Researcher: A phenylalanine in one of the target's loops catches my eye first. It offers a binder a broad aromatic face, and a lysine follows a few residues later. Nearby are strands carrying valines and a loop rich in glutamine. The target is a competence protein CoiA nuclease-like domain-containing protein from Bacteroidota, possibly just one domain of it. The binder is a nanobody, and numbering runs sequentially along each chain.
Target sequence: MKFALIEGKRTEATKGAKGSCPSCGSELIARCGELKVNHWAHKSIRKCDSWWEKETEWHRSWKAHYPNDWQEIVMSDEITGEKHIADVRTIHNLVIEFQHSHIKTQERISREKFYKNLIWIVDGTRLQRDYPRFLRSFESFRQVQEGVFIVDFPDEVFPKSWLKSTVPVVFDFHGFSANGHDEIKNTLWCLLPQQQKTQAVVIGLKRSAFVKITHNHEKLFITKNKPEQQQPLTSLTSSRNIQRRGPLIDYIEKRQSSNQHRTRKGKRK
Starting binder: QVQLQESGGGLVQPGGSLRLSCAASGTGFLSFLVGWYRQAPGKERELVASILSNGRASYAESVEGRFTISRDNVKNTLYLQMNSLKPEDTAMYYCRDFSKDSWGQGTQVTVSS

Folding the sequences together gives this model.
């Protein structure tokens, strides 16, 4: 955990410090080493929040994009008295959960019901084969708009535990590798909720764009409540928003044009 | 399952206009990505236009500047305004919700003198 209560104040760990858990009230001790960021741990073995996973450098790097007042927020169900710690809750009541480890289907369902307005950020590199599988399937993605794709046979691309998510699931492949040039790896890949099994809508986002949207809006994708004006496209400069291709679009088209696919091995039809 | 119902097709002269509508029955039409396809006789179904929940639209090159896609997220209705119609626009037009396994039955558009 990043924060403990010391004299009622949310405080980061310093060497030799003690505090209390904001959720369960139990004693926390500071873990301050040279090789790892300072953090709080429960002094004794205790189930404070059964959904809370061990914090990693990946979790800390993600939390660092958000104000301290939005991090590690205790949420309660007033009917059941159930309490959990959200990794991030924005001022727009958007919950963002960072998932590094495997999640069981029942736990995912329960967390989605509890938080309601939730986005998952998933470590897409949990298994060595996860990114290679995604990359191989990427050649068969069909772009319908800039950064918006249709994925056939999404069970061949994504871990099964996420396919039936009722909220957006964002895969982070750790794009700051030694190469630094892998556009696919540098892109966040958002799997949208689907009511079907044969296709998925997948959206490529820059990390900076995701962070900016989640700071400013209740939802990842803004919904217009007004009908679009019905004008000839030649009178709308919005057609110019079909912009010159970005690096991601050019990369996708190059790969698609150079080749064929493996998608015929899907047997879902 | 959601049923989609297209309407507004018909016979028009070249240079004419039509407005297609697509209504979802039941629980509504709230998907992030929706669009229009068309299928001419003896040809494969092709994407004509698509629109996101935020109103951002994209068009096939063959219809850009002539067709306008729109959506009403309150009424859960998708529209296609077709202007300056050409004989090559003759096709069965289908609406699609990309998050659901659903197609409409289609509405025929015929452009002939």
């Amino acid at each position: 955990m990043k924060f403990a209560l010391i004299e009622g104040k949310r405080t980061e760990a310093t060497k030799g410090a003690k505090g209390s858990c904001p959720s369960c009230g139990s004693e926390l001790i500071a873990r301050c080493g040279e090789l790892k960021v300072n953090h709080w741990a429960h002094k004794s073995i205790r189930k404070c929040d059964s959904w809370w996973e061990k914090e990693t450098e990946w979790h800390r790097s993600w939390k660092a994009h958000y104000p301290n007042d939005w991090q590690e927020i205790v949420m309660s169900d007033e009917i059941t008295g159930e309490k959990h710690i959200a990794d991030v809750r924005t001022i727009h009541n958007l919950v963002i959960e960072f998932q590094h480890s495997h999640i069981k289907t029942q736990e995912r369902i329960s967390r989605e019901k509890f938080y309601k307005n939730l986005i998952w950020i998933v470590d897409g590199t949990r298994l060595q084969r996860d990114y290679p599988r995604f990359l191989r399937s990427f050649e068969s993605f069909r772009q319908v708009q800039e950064g918006v794709f249709i994925v056939d046979f999404p069970d061949e691309v994504f871990p099964k535990s996420w396919l039936k998510s009722t909220v957006p699931v964002v895969f982070d492949f750790h794009g700051f590798s030694a190469n630094g040039h892998d556009e696919i790896k540098n892109t966040l890949w958002c799997l949208l909720p689907q009511q079907q099994k044969t296709q998925a809508v997948v959206i490529g986002l820059k990390r900076s764009a995701f962070v900016k949207i989640t700071h400013n809006h209740e939802k990842l994708f803004i919904t217009k409540n007004k009908p679009e004006q019905q004008q000839p496209l030649t009178s709308l400069t919005s057609s110019r928003n079909i912009q010159r291709r970005g690096p991601l679009i050019d990369y996708i088209e190059k790969r698609q044009s150079s080749n064929q696919h493996r998608t015929r091995k899907g047997k879902r039809k | 399952q959601v049923q989609l119902q297209e309407s507004g097709g018909g016979l028009v002269q070249p240079g004419g206009s039509l407005r297609l509508s697509c209504a979802a029955s039941g629980t509504g039409f709230l998907s992030f990505l929706v669009g229009w396809y068309r299928q001419a006789p003896g040809k494969e179904r092709e994407l004509v236009a698509s629109i996101l929940s935020n109103g951002r639209a994209s068009y096939a090159e063959s219809v850009e500047g002539r067709f306008t896609i729109s959506r009403d997220n309150v009424k859960n209705t998708l529209y296609l305004q077709m202007n300056s119609l050409k004989p090559e626009d003759t096709a069965m037009y289908y609406c699609r919700d990309f998050s659901k396994d659903s197609w409409g039955q289609g509405t025929q558009v015929t452009v002939s003198s």

Modeller: Keep one caution in mind: the structures and the binding outcomes are all computed, and nothing here is measured. In the starting model, binder Phe32 and Leu33 in CDR1 meet target Phe221 and the valine strands. CDR2 lies along Gln145 and the Ile222–Lys224 loop, and CDR3 runs beside the glutamine loop, Gln194 to Gln199.

Researcher: Start in CDR3, where binder Phe98 packs against target Ile150. Is the interaction with the target likely to be reinforced by F98L?

Modeller: No, it is likely to be badly undermined; the predicted loss is large. With Leu98 the model no longer settles on a way of docking, so there are no new contacts to read. Leucine is still greasy but lacks the flat aromatic ring, and that may be what this spot misses.

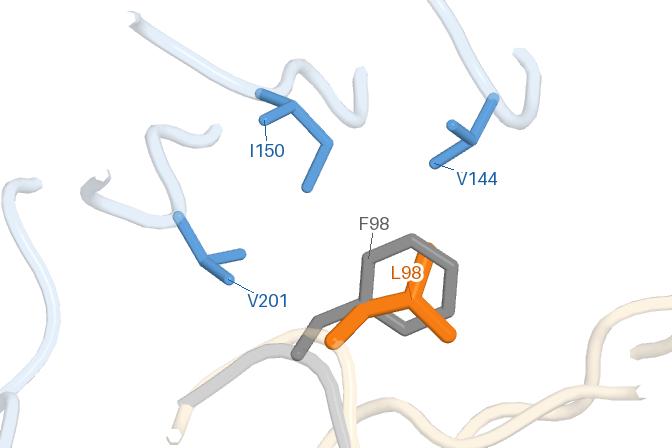
F98L in close-up, with the old side chain in gray, the new one in orange and target Val144, Ile150 and Val201 in blue, the mutant laid onto the earlier pose. Here and below, any dashes link polar atoms that lie close in one sampled model; the discussion ignores those that don't recur across predictions.

Researcher: Next door, binder Ser99 pairs backbone to backbone with target Gln195. Suppose S99R were introduced into the binder. What would happen to its binding?

Modeller: It would probably weaken greatly, by prediction. Again no dependable docking emerges. Arginine brings a long, charged side chain to a spot near target Val201 and Pro193, which offer a charge little in return. That is a plausible reason, not a demonstrated one.

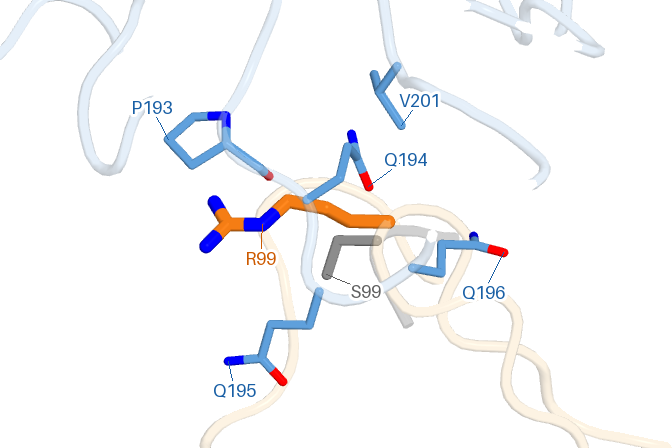
S99R, laid onto the earlier pose, with target Pro193, Gln194, Gln195, Gln196 and Val201.

Researcher: Now a mutant with three changes: L33I in CDR1, S53A in CDR2 and S99L in CDR3. Leu33 packs on target Val144 and Val201, while Ser53 and Ser99 make backbone pairings with Lys224 and Gln195. Better binder, worse binder, or equivalent?

Modeller: Better binder, by prediction, and all three changes carry forward. The pose shifts a little. Ile33 keeps Val201, and Ala53 keeps its backbone pairing and adds packing on Thr223. Leu99 also keeps its pairing and now covers Leu192 and Val201. Greasy contact from Leu99 probably helps, but the three changes arrive together, so none earns the credit alone.

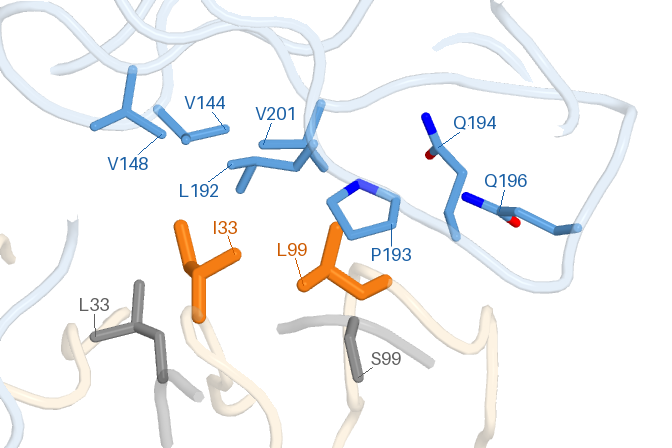
S99L and L33I, with target Val144, Val148, Leu192, Pro193, Gln194, Gln196 and Val201.

Researcher: On that background, take N54D. Binder Asn54, in CDR2, only grazes target Ile222 and Lys224. Is the interaction likely to be reinforced?

Modeller: Yes, likely reinforced, so Asp54 stays in the best design so far. Its contacts remain light, with Gln230 added to the same two neighbors. Binder Arg56 loses its side-chain hydrogen bond to the backbone of Glu146, so the contact count doesn't explain the gain. A negative charge near positively charged Lys224 may.

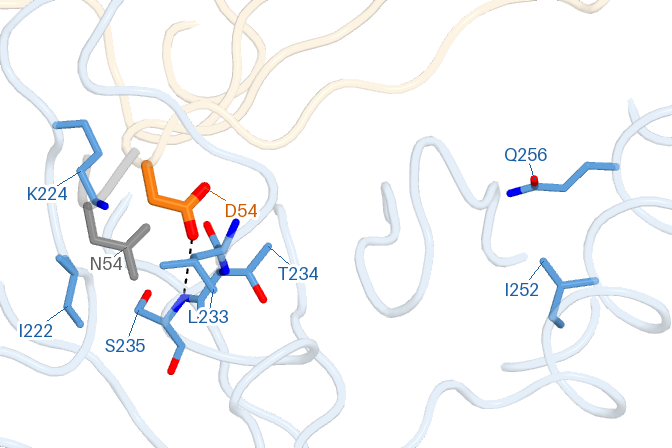
N54D, with target Ile222, Lys224, Leu233, Thr234, Ser235, Ile252 and Gln256.

Researcher: Suppose A57T were introduced next. Ala57 sits late in CDR2 and brushes target Gln145. What would happen to binding?

Modeller: Probably little change at all in the prediction, and Ala57 stays for now. Thr57 brushes Gln145 just as lightly. The pose moves slightly, and two contacts elsewhere disappear: Leu52 with Val148, and the backbone hydrogen bond from Arg71 to Gln230. A side chain at the margin of the interface may simply have little to offer.

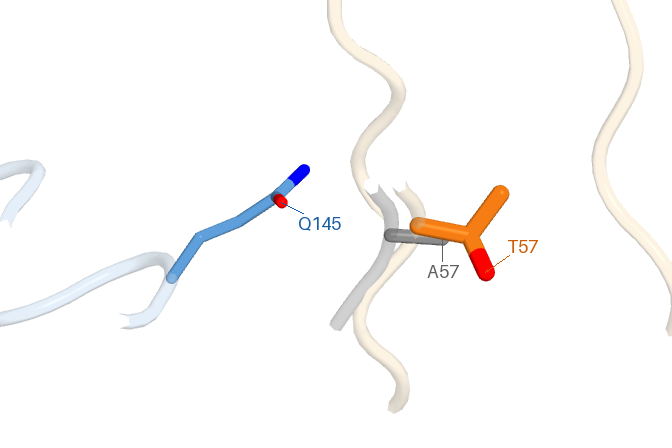
A57T, with target Gln145.

Researcher: Evaluate a mutant that combines A57T with F32Y and S58G. Phe32 packs on target Leu192, Ile203 and Phe221, and Ser58 packs on Gln145.

Modeller: Better binder, by prediction, and all three changes are kept. Tyr32 still packs on Ile203 and Phe221 but leaves Leu192. Thr57 and Gly58 only skim Gln145. Ser50 loses its backbone hydrogen bond to Gln145, and Asn73 its contacts with Asn225. So the contact list shrinks while the prediction improves, and it doesn't say why. A57T alone is neutral, which points toward F32Y, S58G or the combination.

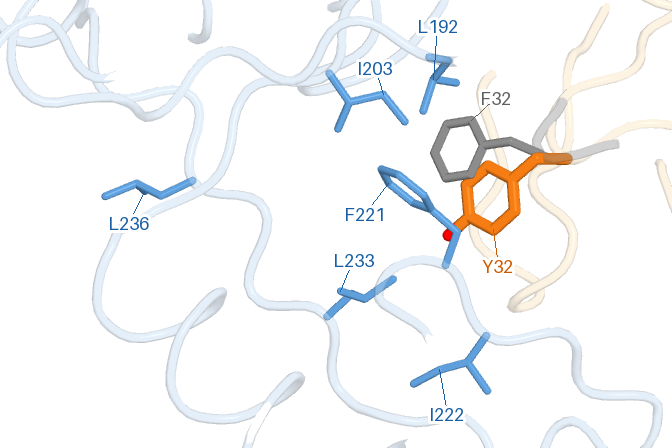
F32Y, with target Leu192, Ile203, Phe221, Ile222, Leu233 and Leu236.

Researcher: Tyr32 now rests on Ile203 and Phe221. Is the interaction likely to be reinforced by Y32K?

Modeller: No, likely undermined, and by a wide margin. The model finds no docking it can stand behind. This is a single change, so the predicted loss belongs to it. Lysine gives up the aromatic ring and puts a positive charge among greasy target residues, a poor match on both counts.

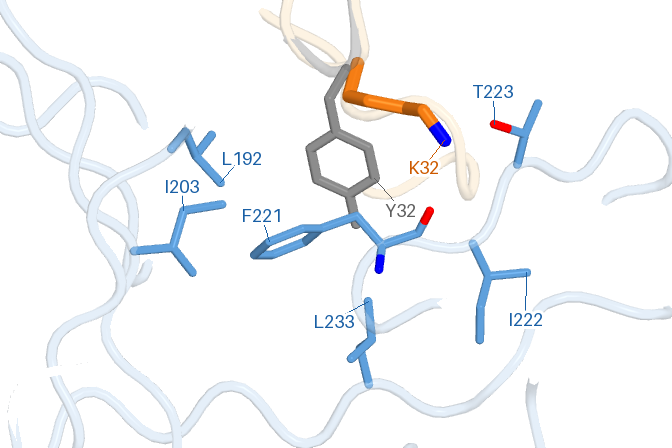
Y32K, laid onto the earlier pose, with target Leu192, Ile203, Phe221, Ile222, Thr223 and Leu233.

Researcher: Suppose S50Y, R56F and L99D went in together. Ser50's side chain hydrogen-bonds to target Gln145, and Arg56 reaches the same glutamine through its backbone. Leu99 packs on Leu192, Gln194 and Val201 and pairs with Gln195.

Modeller: Binding would probably weaken greatly, as modelled, with no reliable pose for any of the three. Asp99 would place a negative charge where Leu99 has greasy neighbors, which is a likely problem. The bulky rings at 50 and 56 may hurt too, and this mutant can't divide the blame.

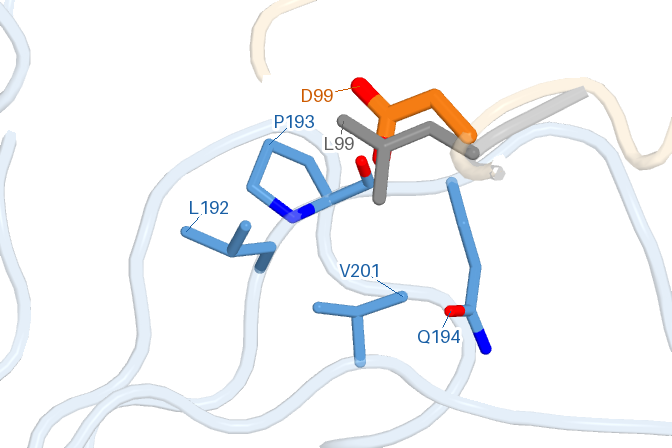
L99D, laid onto the earlier pose, with target Leu192, Pro193, Gln194 and Val201.

Researcher: Evaluate Y32F, T57A and K100D as one mutant. Tyr32 covers Ile203 and Phe221, Thr57 grazes Gln145, and Lys100, in CDR3, packs on Gln195.

Modeller: Much the worse binder, by prediction. Phe32 holds Phe221 but trades Ile203 for Gln231, Ala57 still grazes Gln145, and Asp100 has no steady target contact. The interface rearranges around them. Phe98 gains Val201, Leu99 gains Phe221 and Asp101 gains Gln194, while Ile33 loses Val144, Leu52 loses Val148 and Ala53 loses its pairing with Lys224. The lost packing at Lys100 may matter, but the changes aren't separated.

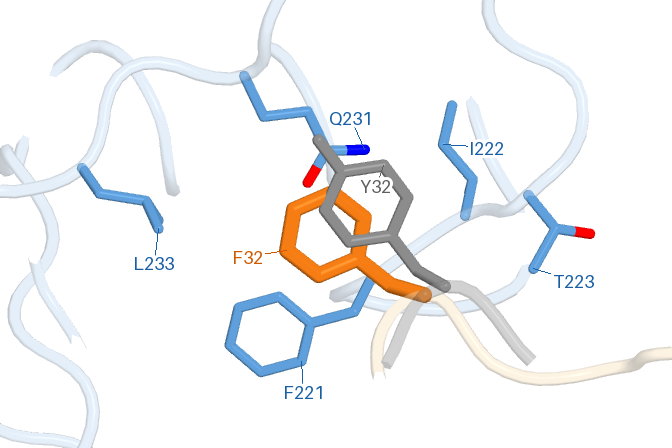
Y32F, with the old binder laid onto the new pose and target Phe221, Ile222, Thr223, Gln231 and Leu233.

Researcher: Back to the best design so far, with Y32Q, S50E and G58S. The old residues are Tyr32 on Ile203 and Phe221, Ser50 hydrogen-bonded to Gln145, and Gly58 just touching Gln145. Is the interaction likely to be reinforced?

Modeller: No, likely undermined, and heavily. The model gives no trustworthy docking for the mutant. Glutamine at 32 is polar and has no ring, so it probably suits Phe221 and Ile203 poorly. Glu50 and Ser58 change at the same time, so their shares stay unknown.

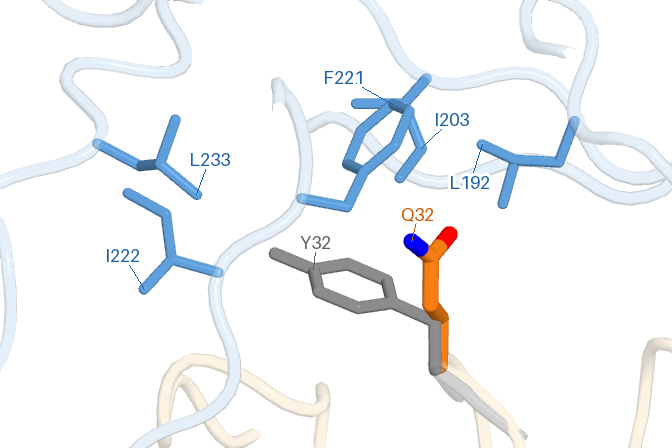
Y32Q, laid onto the earlier pose, with target Leu192, Ile203, Phe221, Ile222 and Leu233.

Researcher: Suppose D101G were introduced at the end of CDR3. Asp101 packs on target Gln196. What would happen?

Modeller: Binding would probably weaken greatly, by prediction. Gly101 just touches Pro193, and the nanobody docks in a different pose. Glycine has no side chain to pack on Gln196, and losing that contact may help unseat the loop. Here the change stands alone, so the predicted loss is its own.

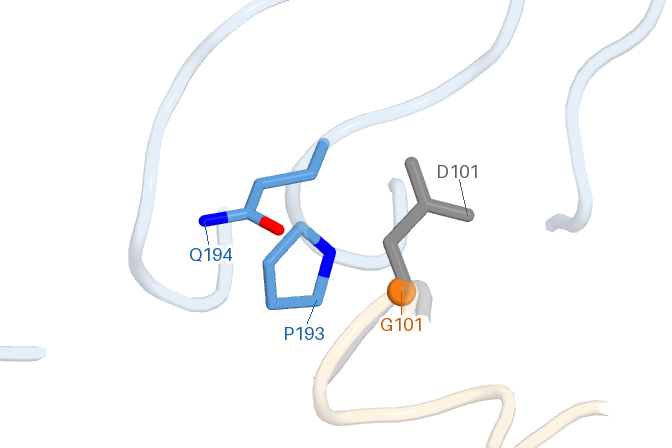
D101G, with the old binder laid onto the new pose and target Pro193 and Gln194.

Researcher: Evaluate D54Q, R56Y and R96Y together. Asp54 lightly touches Ile222, Lys224 and Gln230, Arg56 hydrogen-bonds to Gln145 through its backbone, and Arg96, in CDR3, hydrogen-bonds to Gln199.

Modeller: Worse binder, by a large predicted margin, with no clear pose left to inspect. All three changes remove a charge, including the negative one near Lys224. That may contribute, but the mutant doesn't show which position matters most.

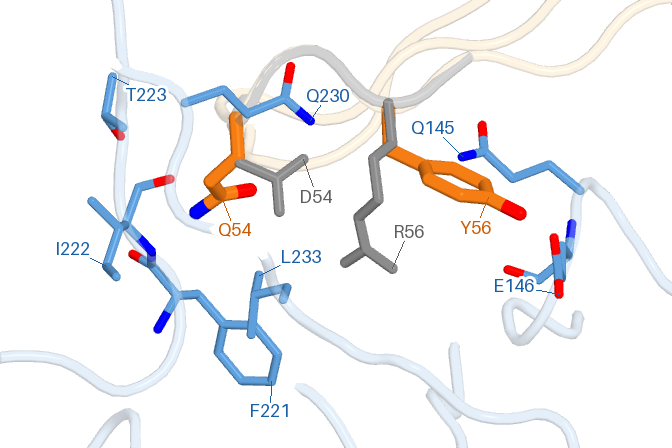
R56Y and D54Q, laid onto the earlier pose, with target Gln145, Glu146, Phe221, Ile222, Thr223, Gln230 and Leu233.

Researcher: Is the interaction likely to be reinforced by L52H, A53Y and F98M? Leu52 packs on Gln145 and Val148. Ala53 packs on Thr223 and pairs with Lys224. Phe98 now covers Val144 and Ile150, and its backbone bonds to Gln196.

Modeller: No, likely undermined, again by a lot, and the docking is unresolved. Met98 is greasy but not aromatic, as leucine is at that position, so loss of the ring is again a reasonable suspect. His52 is more polar than leucine and Tyr53 far bulkier than alanine, and either could add to the damage.

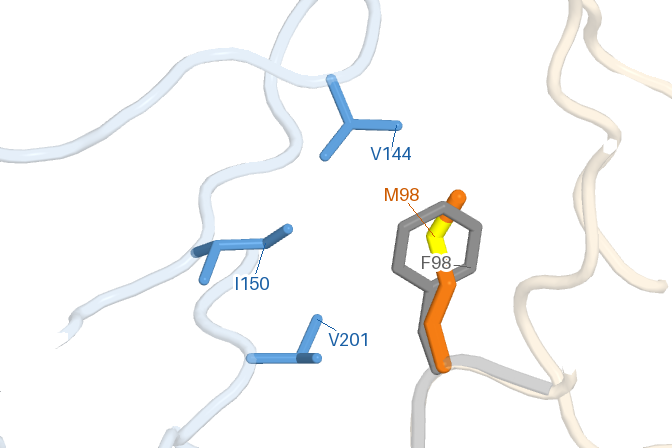
F98M, laid onto the earlier pose, with target Val144, Ile150 and Val201.

Researcher: Suppose G58T were introduced by itself. Gly58 only brushes Gln145.

Modeller: Binding would probably weaken greatly, in the prediction, even though Thr58 gains contacts. Its side chain hydrogen-bonds to the backbone of Val144 and packs on Gln145, and the pose shifts slightly. The contacts don't explain this result. It is a useful warning that more touching need not mean better predicted binding.

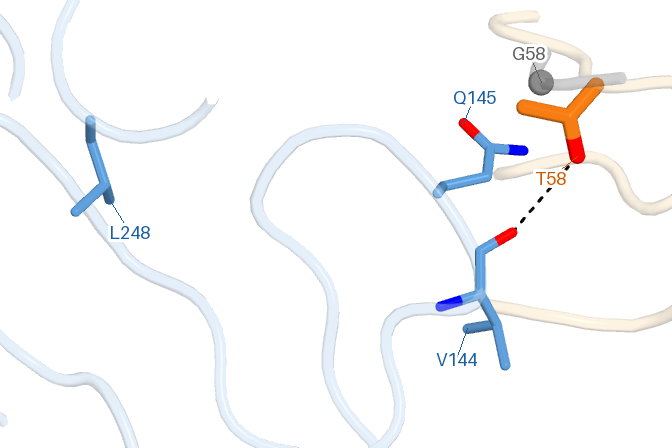
G58T, with target Val144, Gln145 and Leu248.

Researcher: Evaluate Y32F, I33L and A53S, which put back three starting residues. Tyr32 sits on Ile203 and Phe221, Ile33 on Val144 and Val148, and Ala53 on Thr223, with its Lys224 pairing.

Modeller: Worse binder, by prediction, though not as drastically as many others. Phe32 adds Leu192, and Leu33 adds Val201. Ser53 keeps the Lys224 pairing and swaps Thr223 packing for a side-chain hydrogen bond to the backbone of Ile222. Leu47 and Arg56 gain contacts as well. Contacts alone would suggest the opposite, so the cause stays open.

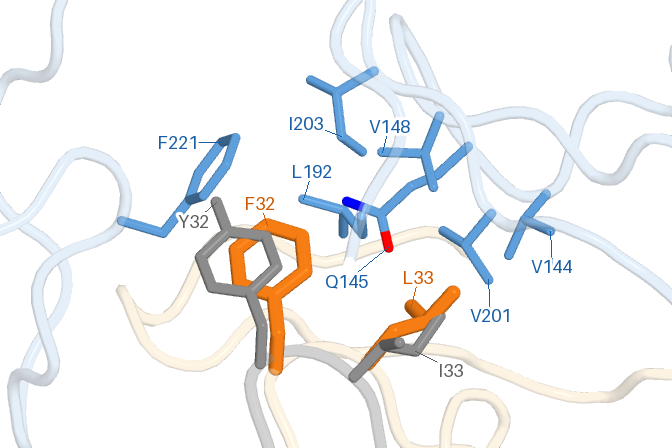
Y32F and I33L, with target Val144, Gln145, Val148, Leu192, Val201, Ile203 and Phe221.

Researcher: Ser50 hydrogen-bonds to Gln145 with its side chain. Is the interaction likely to be reinforced by S50G alone?

Modeller: No, likely undermined, and severely. The model loses any well-defined docking. Glycine has no hydroxyl, so it can't make that side-chain hydrogen bond to Gln145. That is the simplest reading of a large predicted loss from one small change.

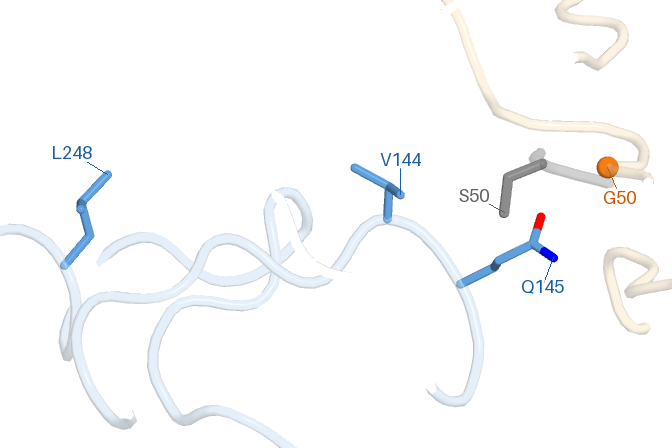
S50G, with target Val144, Gln145 and Leu248.

Researcher: Suppose G55I, Y59I and L99G went in together. Gly55 skims Gln230, Tyr59 has no steady target contact, and Leu99 packs on Leu192, Gln194 and Val201 and pairs with Gln195.

Modeller: Binding would probably weaken greatly, as predicted. Ile55 gains packing on Phe221 and Ile222, and Ile59 still touches nothing steadily. Gly99 merely skims Gln199. Tyr32 slides from Ile203 and Phe221 to Leu192, and Leu47 loses Val144. Losing the greasy side chain at 99 is a likely contributor, though the three changes come as a set.

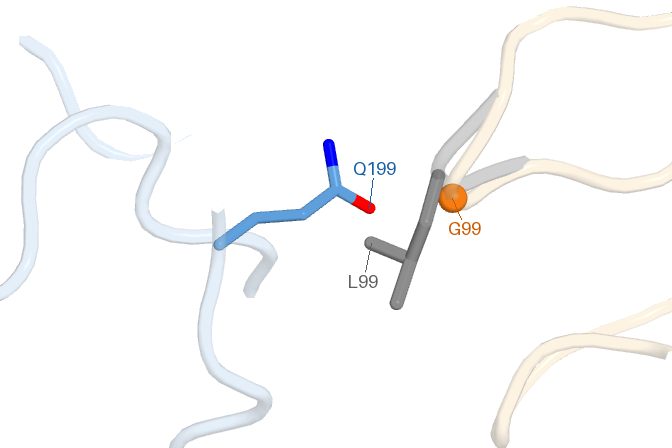
L99G, with the old binder laid onto the new pose and target Gln199.

Researcher: Which design stands as the best overall, and how does it compare with the start?

Modeller: It is the one carrying F32Y, L33I, S53A, N54D, A57T, S58G and S99L. It is predicted to bind far better than the starting design, with a well-defined modelled interface.
Final binder: QVQLQESGGGLVQPGGSLRLSCAASGTGFLSYIVGWYRQAPGKERELVASILADGRTGYAESVEGRFTISRDNVKNTLYLQMNSLKPEDTAMYYCRDFLKDSWGQGTQVTVSS

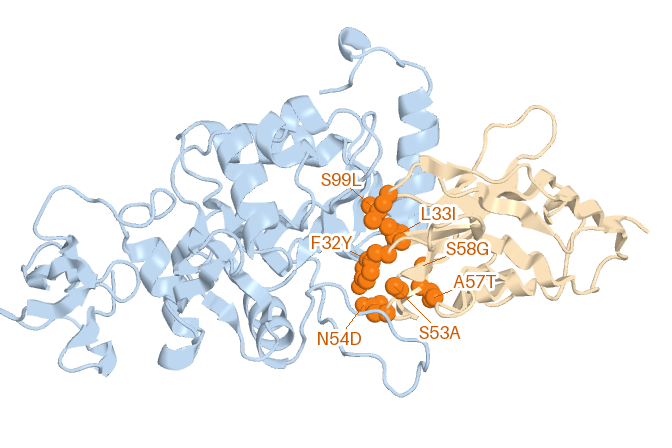
The whole final complex, with the target in pale blue, the binder in pale orange and the side chains that differ from the start as orange spheres.

Researcher: So what does this target want from a binder?

Modeller: The predictions favor an aromatic residue at binder position 32, facing Phe221 and Ile203. Tyrosine is in the best design, lysine is heavily penalized, and phenylalanine does worse only in company with other changes. At 98 they favor phenylalanine against Val144 and Ile150, since neither leucine nor methionine replaces it, though methionine is tried only in a group. At 99 they favor a greasy side chain such as leucine, with arginine, aspartate and glycine all faring badly, the last two in groups.

In CDR2, keep Ser50 for Gln145, a small residue at 53, aspartate at 54 near Lys224, and glycine at 58, where threonine alone is costly. Position 57 looks tolerant. In CDR3, keep Asp101 against Gln196; Lys100 and Arg96 also look worth keeping, on weaker evidence because they change only in groups. Avoid placing charge among the greasy residues around Phe221 and Val201, and avoid judging a change by its contact count alone.